User: The target is the small ubiquitin-related modifier of Erythranthe guttata, and the binder is an antibody Fv.

Target sequence: MSTSGEEENQKPIAQPGYVNIKVNSQDGKQVFFRINRNTPLKKLMCAYRAKESLDNSIVFLFNGGRIRETHTPDKLEMKDGDEIDAMSNQIGGATSTDHA

Starting design: VH: DVQLQESGPSLVKPSQTLSLTCSVTGDSSDNRHWSWIRKFPGNRLEYMGYVLYRGGAFYNPSLKSRISITRDTSKNQYYLDLNSVTTEDTATYYCANMSKYYWGQGTLVTVSA VL: DIVLTQSPATLSVTPGNSVSLSCRASQSENILIHWYQQKSHESPRLLIKYTSILLSGIPSRFRGRGRGTRFRLSINSVETEDFGMYFCQQWDKEHMTFGGGTKLEIK

Predicted complex (target, then binder):
Amino acid sequence: MSTSGEEENQKPIAQPGYVNIKVNSQDGKQVFFRINRNTPLKKLMCAYRAKESLDNSIVFLFNGGRIRETHTPDKLEMKDGDEIDAMSNQIGGATSTDHA
Amino acid sequence: DVQLQESGPSLVKPSQTLSLTCSVTGDSSDNRHWSWIRKFPGNRLEYMGYVLYRGGAFYNPSLKSRISITRDTSKNQYYLDLNSVTTEDTATYYCANMSKYYWGQGTLVTVSA
Amino acid sequence: DIVLTQSPATLSVTPGNSVSLSCRASQSENILIHWYQQKSHESPRLLIKYTSILLSGIPSRFRGRGRGTRFRLSINSVETEDFGMYFCQQWDKEHMTFGGGTKLEIK
């Protein structure tokens, strides 16, 4: 039997490969991940939350846009060294002096 | 600095295809995300979609049946095709890199018989 | 899709006074709002990203804040260069939406 009839995830250029991604926290800490280009980013998101003892309130952004669990590095055309921002949904107002 | 310039016709007849080109010059080392946005009379902005360097495209669902955003990376050009236009498509059209916050100057396109 | 509703549509202010512009999102969790300024005859310019982070070169009189579905852009002591259109914007999944805009004009 073919797939469940929802969609076929056949990719004409789906080559095995990994990409190294940096995840930036609001406090400037970085966590590094190596993930297969065809793996949904849910795996990275869950691992980051577990490693940093965080809950589901964390939002992940790439190039300014919120990414979803079903996105893959390949669909977003990520390359080695690309950065994901992990941000809390409880962001307050800006201050005039953030480097003190 | 990166510069973006929209070009194409300023007048298009209803039912035709509106075709615009975004030409990008300057440092393009981080140019992986190119968007089209339009501003209607009355100052409402509408995001139309974007194309990635390798050709992946993402569209506003309201336009999905009539829009195509493509690229020619050898020319560093990005294209908007909007099919079956009506007078409601009259707007100023911008190309932009929403990740790096570069915007073109915009080009007014009028759809009129 | 997330609808962004900005109010008021027009805000008249005397330079030197402070203002606050409202942006409300339809029901959605974990939304972050970006704020653009567009002056006459210019392209939109990003002022604030991720609800509260000022971009480099933006005057500190601009401040963004909010959470949940309610967001505000504040301008302390409005200057003549601040008049123009202000848009809130969000990017969820592959889709962006803009608010309807607030025109800031001299009283």
């Amino acid at each position: 039997m073919s797939t469940s009839g929802e969609e076929e995830n056949q990719k004409p250029i789906a080559q095995p490969g990994y990409v190294n991604i940096k995840v930036n926290s609001q406090d400037g800490k970085q966590v590094f991940f190596r993930i297969n280009r065809n793996t949904p980013l849910k795996k990275l998101m869950c691992a980051y939350r577990a490693k940093e003892s965080l809950d589901n309130s964390i939002v992940f952004l790439f190039n300014g846009g919120r990414i979803r669990e079903t996105h893959t590095p390949d669909k977003l055309e990520m390359k080695d060294g690309d950065e994901i921002d992990a941000m809390s949904n409880q962001i307050g107002g800006a201050t005039s002096t953030d480097h003190a | 600095d990166v510069q973006l310039q929209e070009s194409g016709p300023s007048l298009v007849k209803p039912s035709q295809t509106l075709s615009l080109t975004c030409s990008v010059t300057g440092d393009s080392s981080d140019n992986r995300h190119w968007s089209w946005i339009r501003k209607f009379p009355g100052n409402r902005l509408e995001y139309m979609g974007y194309v990635l360097y390798r050709g992946g495209a993402f569209y506003n669902p309201s336009l999905k049946s009539r829009i195509s955003i493509t690229r020619d990376t050898s020319k560093n050009q990005y294209y908007l095709d909007l099919n079956s236009v009506t007078t409601e498509d009259t707007a100023t059209y911008y190309c932009a890199n929403m990740s790096k916050y570069y915007w073109g100057q915009g080009t007014l396109v009028t759809v009129s018989a | 899709d997330i609808v962004l509703t900005q109010s008021p549509a027009t805000l008249s202010v005397t330079p030197g006074n402070s203002v606050s512009l409202s942006c409300r999102a339809s029901q959605s969790e974990n939304i972050l709002i970006h704020w653009y300024q567009q002056k006459s005859h210019e392209s939109p310019r990003l002022l604030i990203k991720y609800t509260s982070i000022l971009l480099s070169g933006i005057p500190s009189r601009f401040r963004g804040r909010g959470r949940g579905t309610r967001f505000r852009l504040s301008i302390n002591s409005v200057e003549t260069e601040d008049f123009g259109m202000y848009f809130c914007q969000q990017w969820d999944k592959e889709h962006m939406t803009f608010g309807g805009g607030t025109k800031l004009e001299i009283k």

Where does the antibody sit?

Reply: It covers the strand and loop from Val59 to Arg68, the stretch from Asp74 to Asp82, and a patch around Met87. Target residues have no prefix, H: and L: mark the antibody's heavy and light chains, and numbering is sequential along each chain. All structures and binding changes here are predictions, not measurements. Each variant is compared with the template, the best design so far.

User: What does L:Lys93→Ser do?

Reply: It is predicted to strengthen binding and joins the template. In CDR-L3, the lysine lies against Arg68, positive beside positive. Serine probably helps by removing that repulsion and hydrogen bonding to the backbone of Gly65 and Arg66.

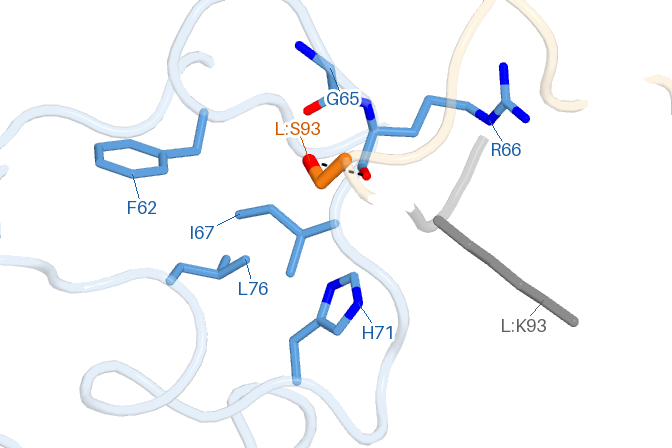
L:Lys93→Ser near Gly65 and Arg66, with the old binder laid onto the new pose, the old side chain gray, the new one orange and target residues blue. Only one of the repeated predictions is pictured each time, with dashes for its possible hydrogen bonds; the discussion ignores those that don't recur across predictions.

User: What about H:Arg54→Gly, L:Ile31→Val, L:Tyr50→Val and L:Thr51→Ile?

Reply: Computed binding goes down, so the template stays. In CDR-H2, glycine gives up the arginine's salt bridges to Asp74 and Glu77. In CDR-L2, L:Val50 still meets Met87 but loses Leu61, Gly64 and the hydrogen bond to Asp85. These losses may outweigh the new packing of L:Ile51 against Asn89 and Ile91, while L:Val31 only grazes Asn89.

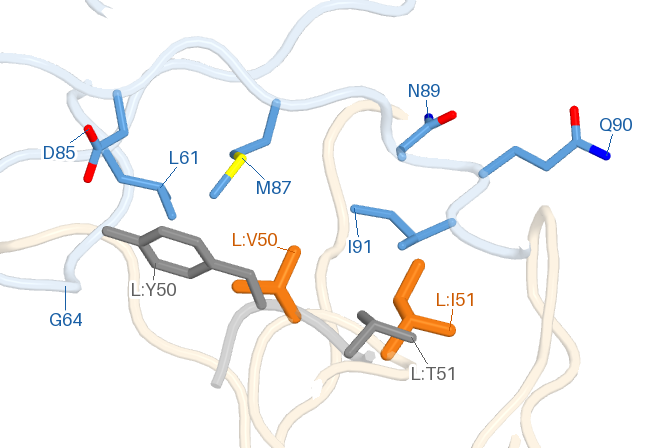
L:Tyr50→Val and L:Thr51→Ile with Leu61, Asp85, Met87, Asn89 and Ile91.

User: And H:His33→Tyr with L:Ile31→Phe?

Reply: The pair is predicted to weaken binding and is dropped. The CDR-H1 tyrosine reaches Asn63, where histidine has no steady contact. In CDR-L1, phenylalanine loses isoleucine's faint touch on Arg66, and light-chain contacts with Ile91 and Gly92 disappear. This variant cannot separate the two effects.

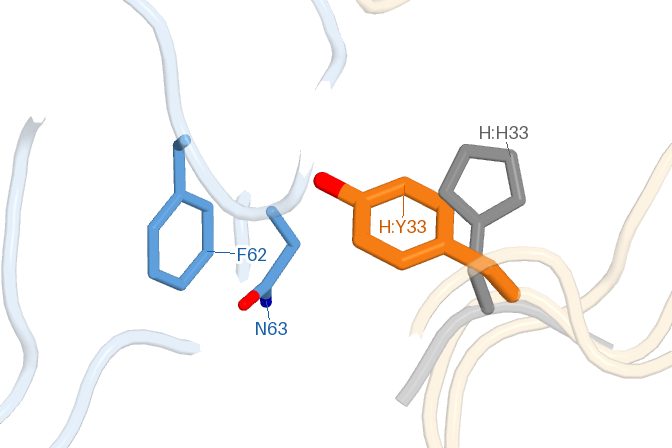
H:His33→Tyr beside Phe62 and Asn63.

User: How do H:Asn31→Arg, H:Leu52→Arg, H:Arg54→Gln and H:Phe58→Thr fare?

Reply: Computed binding falls sharply, and none is kept. No reliable pose emerges, so the new contacts are unknown. In the template, H:Leu52 rests on Leu76 and Glu77, H:Arg54 pairs with Asp74 and Glu77, and H:Phe58 lies against Lys75, while H:Asn31 has no stable partner. Replacing so much of CDR-H2 plausibly undoes its grip.

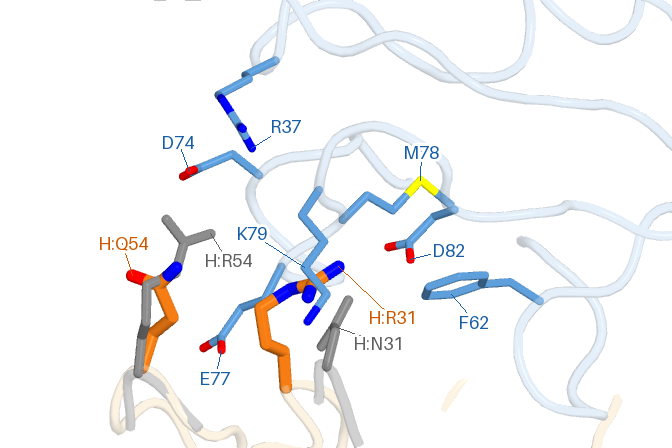
H:Arg54→Gln and H:Asn31→Arg laid onto the template's pose, near Asp74, Glu77 and Lys79.

User: What does L:Ile31→Phe do alone?

Reply: It weakens predicted binding, so isoleucine stays. The ring only brushes Arg66 and Asn89, while the pose shifts and the contacts with Ile91 and Gly92 vanish again. Its bulk may be the problem, and it could explain the earlier pair's decline without implicating H:Tyr33.

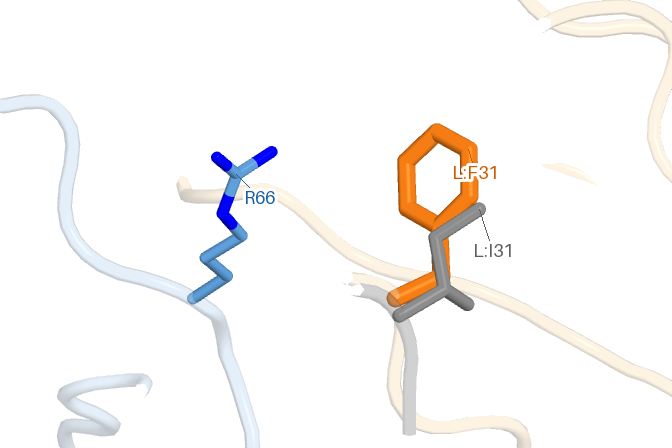
L:Ile31→Phe beside Arg66.

User: What about H:His33→Tyr with H:Gly56→Asn?

Reply: Computed binding drops, and the template is unchanged. Tyrosine meets Asn63 and hydrogen bonds to the Phe62 backbone. The CDR-H2 asparagine keeps glycine's backbone bond to Glu77 and adds bonds to Asp74, Lys75 and Glu77. Elsewhere, L:Glu94 loses its salt bridge to Arg68, but the contacts do not clearly explain the result.

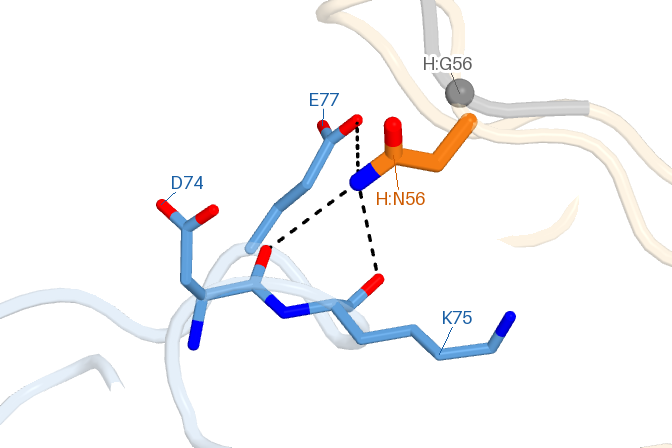
H:Gly56→Asn with Asp74, Lys75 and Glu77.

User: And H:Asp30→Asn, H:Asn31→Tyr, L:Tyr50→Met and L:Glu94→Leu?

Reply: They are predicted to weaken binding greatly and are discarded. The salt bridges from H:Asp30 to Lys79 and from L:Glu94 to Arg68 go, as do hydrogen bonds to His71 and Asp85. In the shifted pose, leucine touches Lys75, methionine retains Leu61 and Met87, and H:Tyr31 finds no partner. Losing acids that face basic residues is a likely contributor.

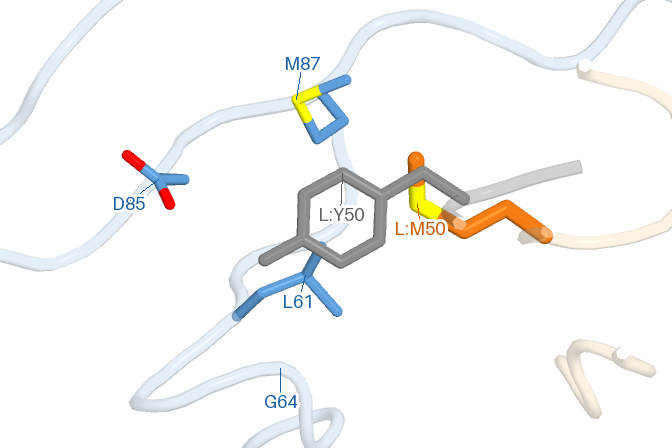
L:Tyr50→Met with Leu61, Gly64, Asp85 and Met87.

User: What happens with H:Asn31→Lys and L:Glu94→Arg?

Reply: Computed binding goes far down, with no dependable pose, and the template stands. H:Asn31 has no steady contact to lose, but L:Glu94 engages Arg68 and His71. Reversing its charge probably turns attraction into repulsion, though the lysine may also matter.

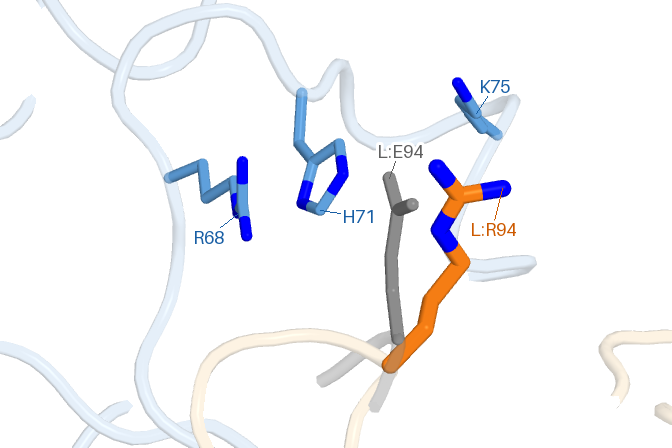
L:Glu94→Arg with Arg68, His71 and Lys75.

User: How about L:Ile31→Lys?

Reply: It is predicted to weaken binding and is not kept. Where isoleucine merely grazes Arg66, lysine brings a positive charge close to it. That repulsion seems to outweigh contacts gained elsewhere with Asn89 and His71.

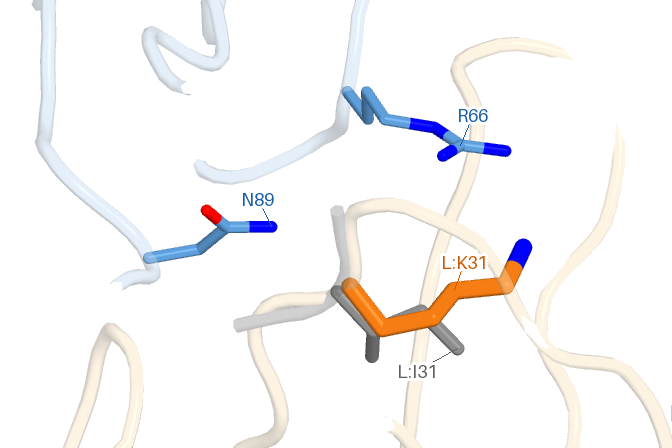
L:Ile31→Lys near Arg66 and Asn89.

User: What about H:His33→Tyr, H:Tyr53→Arg, L:Asn30→Lys and L:Trp91→Asn?

Reply: Computed binding goes up, and all four enter the template. The pose shifts, with H:Tyr33 bonding to the Phe62 backbone and lying against Asn63 and Gly65. L:Lys30 trades a hydrogen bond to Asn89 for one to the Asn56 backbone. L:Asn91 sheds tryptophan's packing but still bonds to Gly64 and Arg66, and H:Arg53 keeps the backbone bond to Glu77.

New bonds to the target's backbone, including one from H:Ser99 to Asn63, may offset placing L:Lys30 near Arg49 and H:Arg53 near Lys79. No single mutation can take the credit.

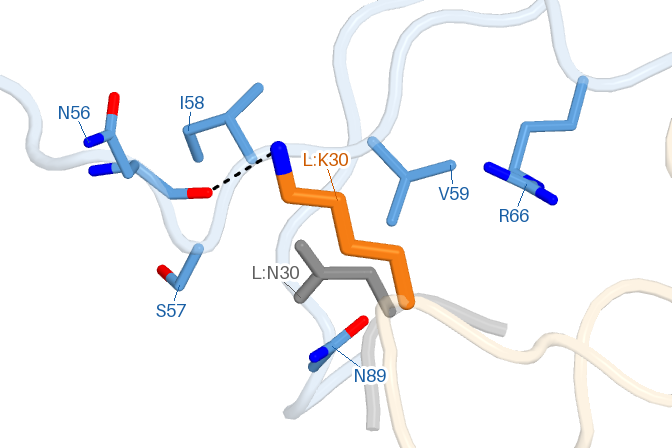
L:Asn30→Lys with Asn56, Val59 and Asn89.

User: What does H:Lys100→Tyr do?

Reply: Predicted binding is essentially unchanged, so the template keeps lysine. Neither residue at this CDR-H3 position steadily touches the target. The pose moves, and gains and losses appear to cancel: H:Arg53 gains a salt bridge to Asp82, H:Arg54 loses its bridge to Glu77, and H:Tyr33 switches backbone partners.

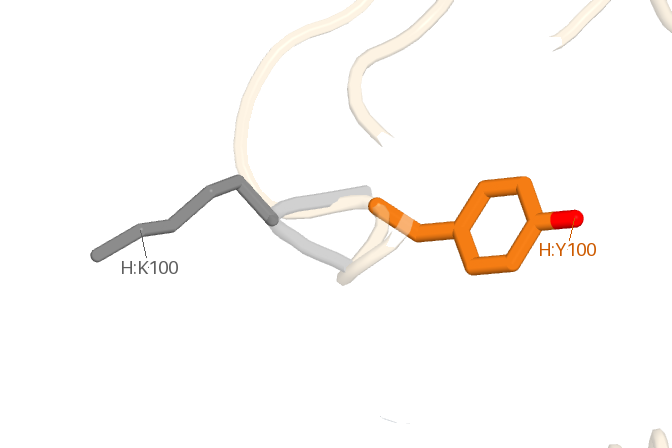
H:Lys100→Tyr, with no target residue close enough to draw.

User: And L:Ser93→Arg?

Reply: Computed binding goes down, and serine stays. Arginine reaches Leu76 and bonds to the Phe62 backbone, but serine's side-chain bond to the Arg66 backbone is gone. H:Tyr33 and H:Ser99 also lose their bonds to Phe62 and Asn63, suggesting that the long side chain competes with its neighbours.

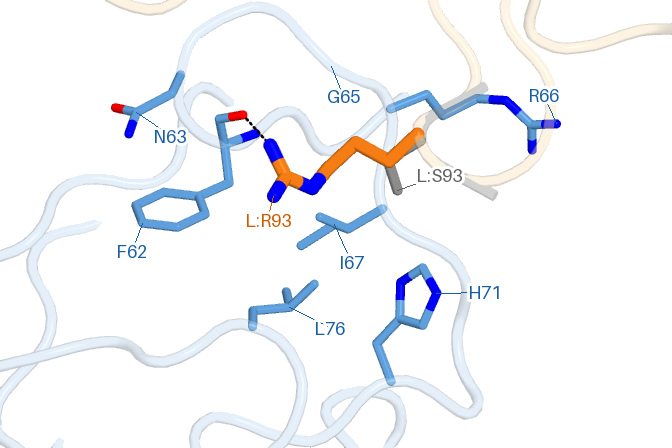
L:Ser93→Arg among Phe62, Gly65, Arg66 and Leu76.

User: How do H:Asn31→Tyr and H:Leu52→Asp fare?

Reply: They are predicted to weaken binding severely and are set aside. The pose is too uncertain to read. In the current template, H:Asn31 hydrogen bonds to Asn63, Leu76 and Glu77, while H:Leu52 covers Leu76 and Glu77. Tyrosine may crowd that space, and aspartate would put an acid beside Glu77.

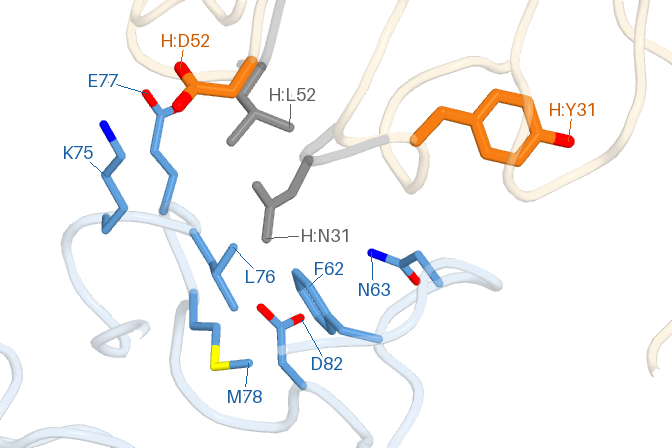
H:Leu52→Asp and H:Asn31→Tyr laid onto the template's pose, near Asn63, Leu76 and Glu77.

User: What about H:Tyr33→His with L:Asp92→Glu?

Reply: Computed binding drops steeply, so neither is adopted. As the pose shifts, histidine keeps Asn63 but loses Gly65 and the bond to Phe62. The longer CDR-L3 acid retains the salt bridge to Arg68 but not to Arg66. Either loss could matter, and preserving a charge does not guarantee preserving its geometry.

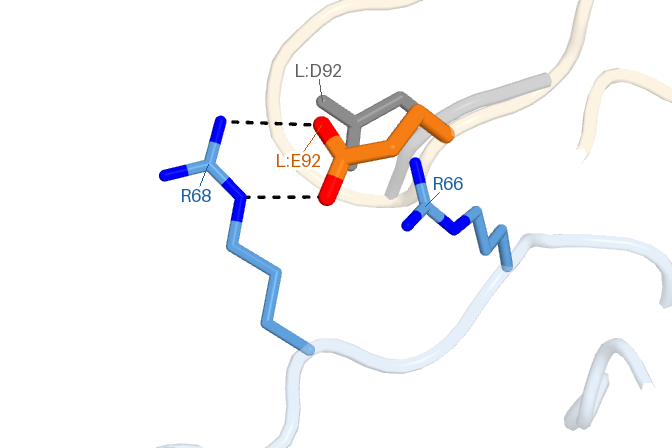
L:Asp92→Glu with Arg66 and Arg68.

User: And H:Tyr33→Phe with H:Gly55→Ile?

Reply: Predicted binding is much weaker, and the template holds. Without a trustworthy pose, the reasons are tentative. Phenylalanine lacks the hydroxyl for bonding to the Phe62 backbone, and isoleucine may strain CDR-H2 where glycine only skims Glu77.

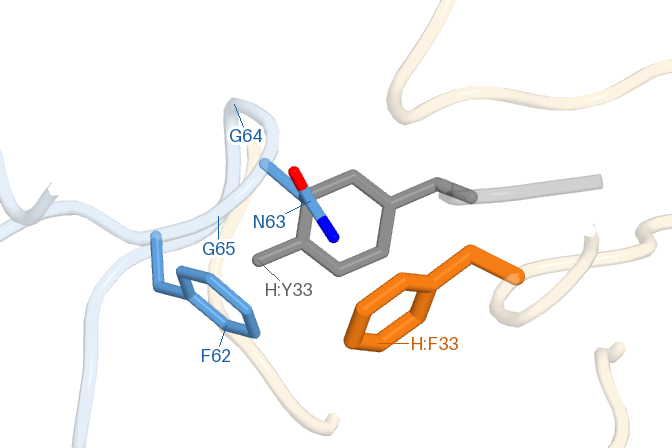
H:Tyr33→Phe with Phe62, Asn63, Gly64 and Gly65.

User: What happens with H:Arg32→Gly and H:Lys100→Tyr?

Reply: The pair is predicted to strengthen binding and joins the template. Neither old side chain has a steady contact, and both new residues just brush Asn63. The pose shifts so that H:Asn31 bonds to Lys79 and H:Arg53 pairs with Asp82, while H:Arg54 loses its bridge to Glu77. Since H:Tyr100 alone is neutral, the glycine appears to make the difference, by itself or with the tyrosine, perhaps by letting CDR-H1 settle differently.

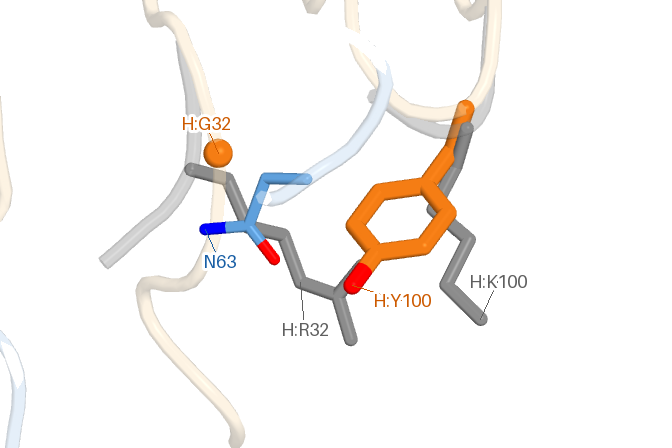
H:Arg32→Gly and H:Lys100→Tyr near Asn63.

User: Which design is best overall?

Reply: This latest template, whose computed binding is far stronger than the starting design's. It carries H:Arg32→Gly, H:His33→Tyr, H:Tyr53→Arg, H:Lys100→Tyr, L:Asn30→Lys, L:Trp91→Asn and L:Lys93→Ser, and its interface is modelled with confidence.

Final design: VH: DVQLQESGPSLVKPSQTLSLTCSVTGDSSDNGYWSWIRKFPGNRLEYMGYVLRRGGAFYNPSLKSRISITRDTSKNQYYLDLNSVTTEDTATYYCANMSYYYWGQGTLVTVSA VL: DIVLTQSPATLSVTPGNSVSLSCRASQSEKILIHWYQQKSHESPRLLIKYTSILLSGIPSRFRGRGRGTRFRLSINSVETEDFGMYFCQQNDSEHMTFGGGTKLEIK

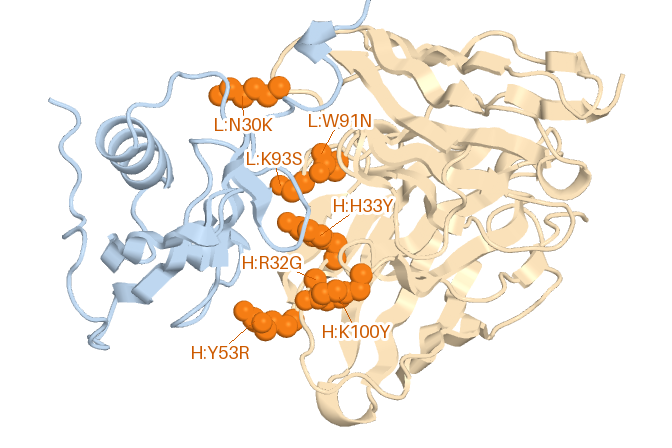
The whole final complex, with the target pale blue, the binder pale orange and side chains that differ from the start as orange spheres.

User: What does this target want from a binder?

Reply: The predictions favor hydrogen bonds to the backbone from Phe62 to Arg66, supplied by H:Tyr33 and the small polar H:Ser99, L:Asn91 and L:Ser93. They also favor complementary charges: L:Asp92 and L:Glu94 facing the Arg66 and Arg68 patch, H:Arg54 facing Asp74, and H:Arg53 facing Asp82. Hydrophobic and aromatic side chains complete the interface, with H:Leu52 on Leu76, H:Phe58 on Lys75, and L:Leu32 and L:Tyr50 across Val59, Leu61 and Met87.

Single mutations argue against lysine or arginine in place of L:Ser93, and against lysine or phenylalanine in place of L:Ile31. Less certainly, because those mutations come in groups, the predictions disfavor altering the CDR-L3 acids, shrinking L:Tyr50, putting a charge at H:Leu52, or enlarging H:Gly55 and H:Gly56.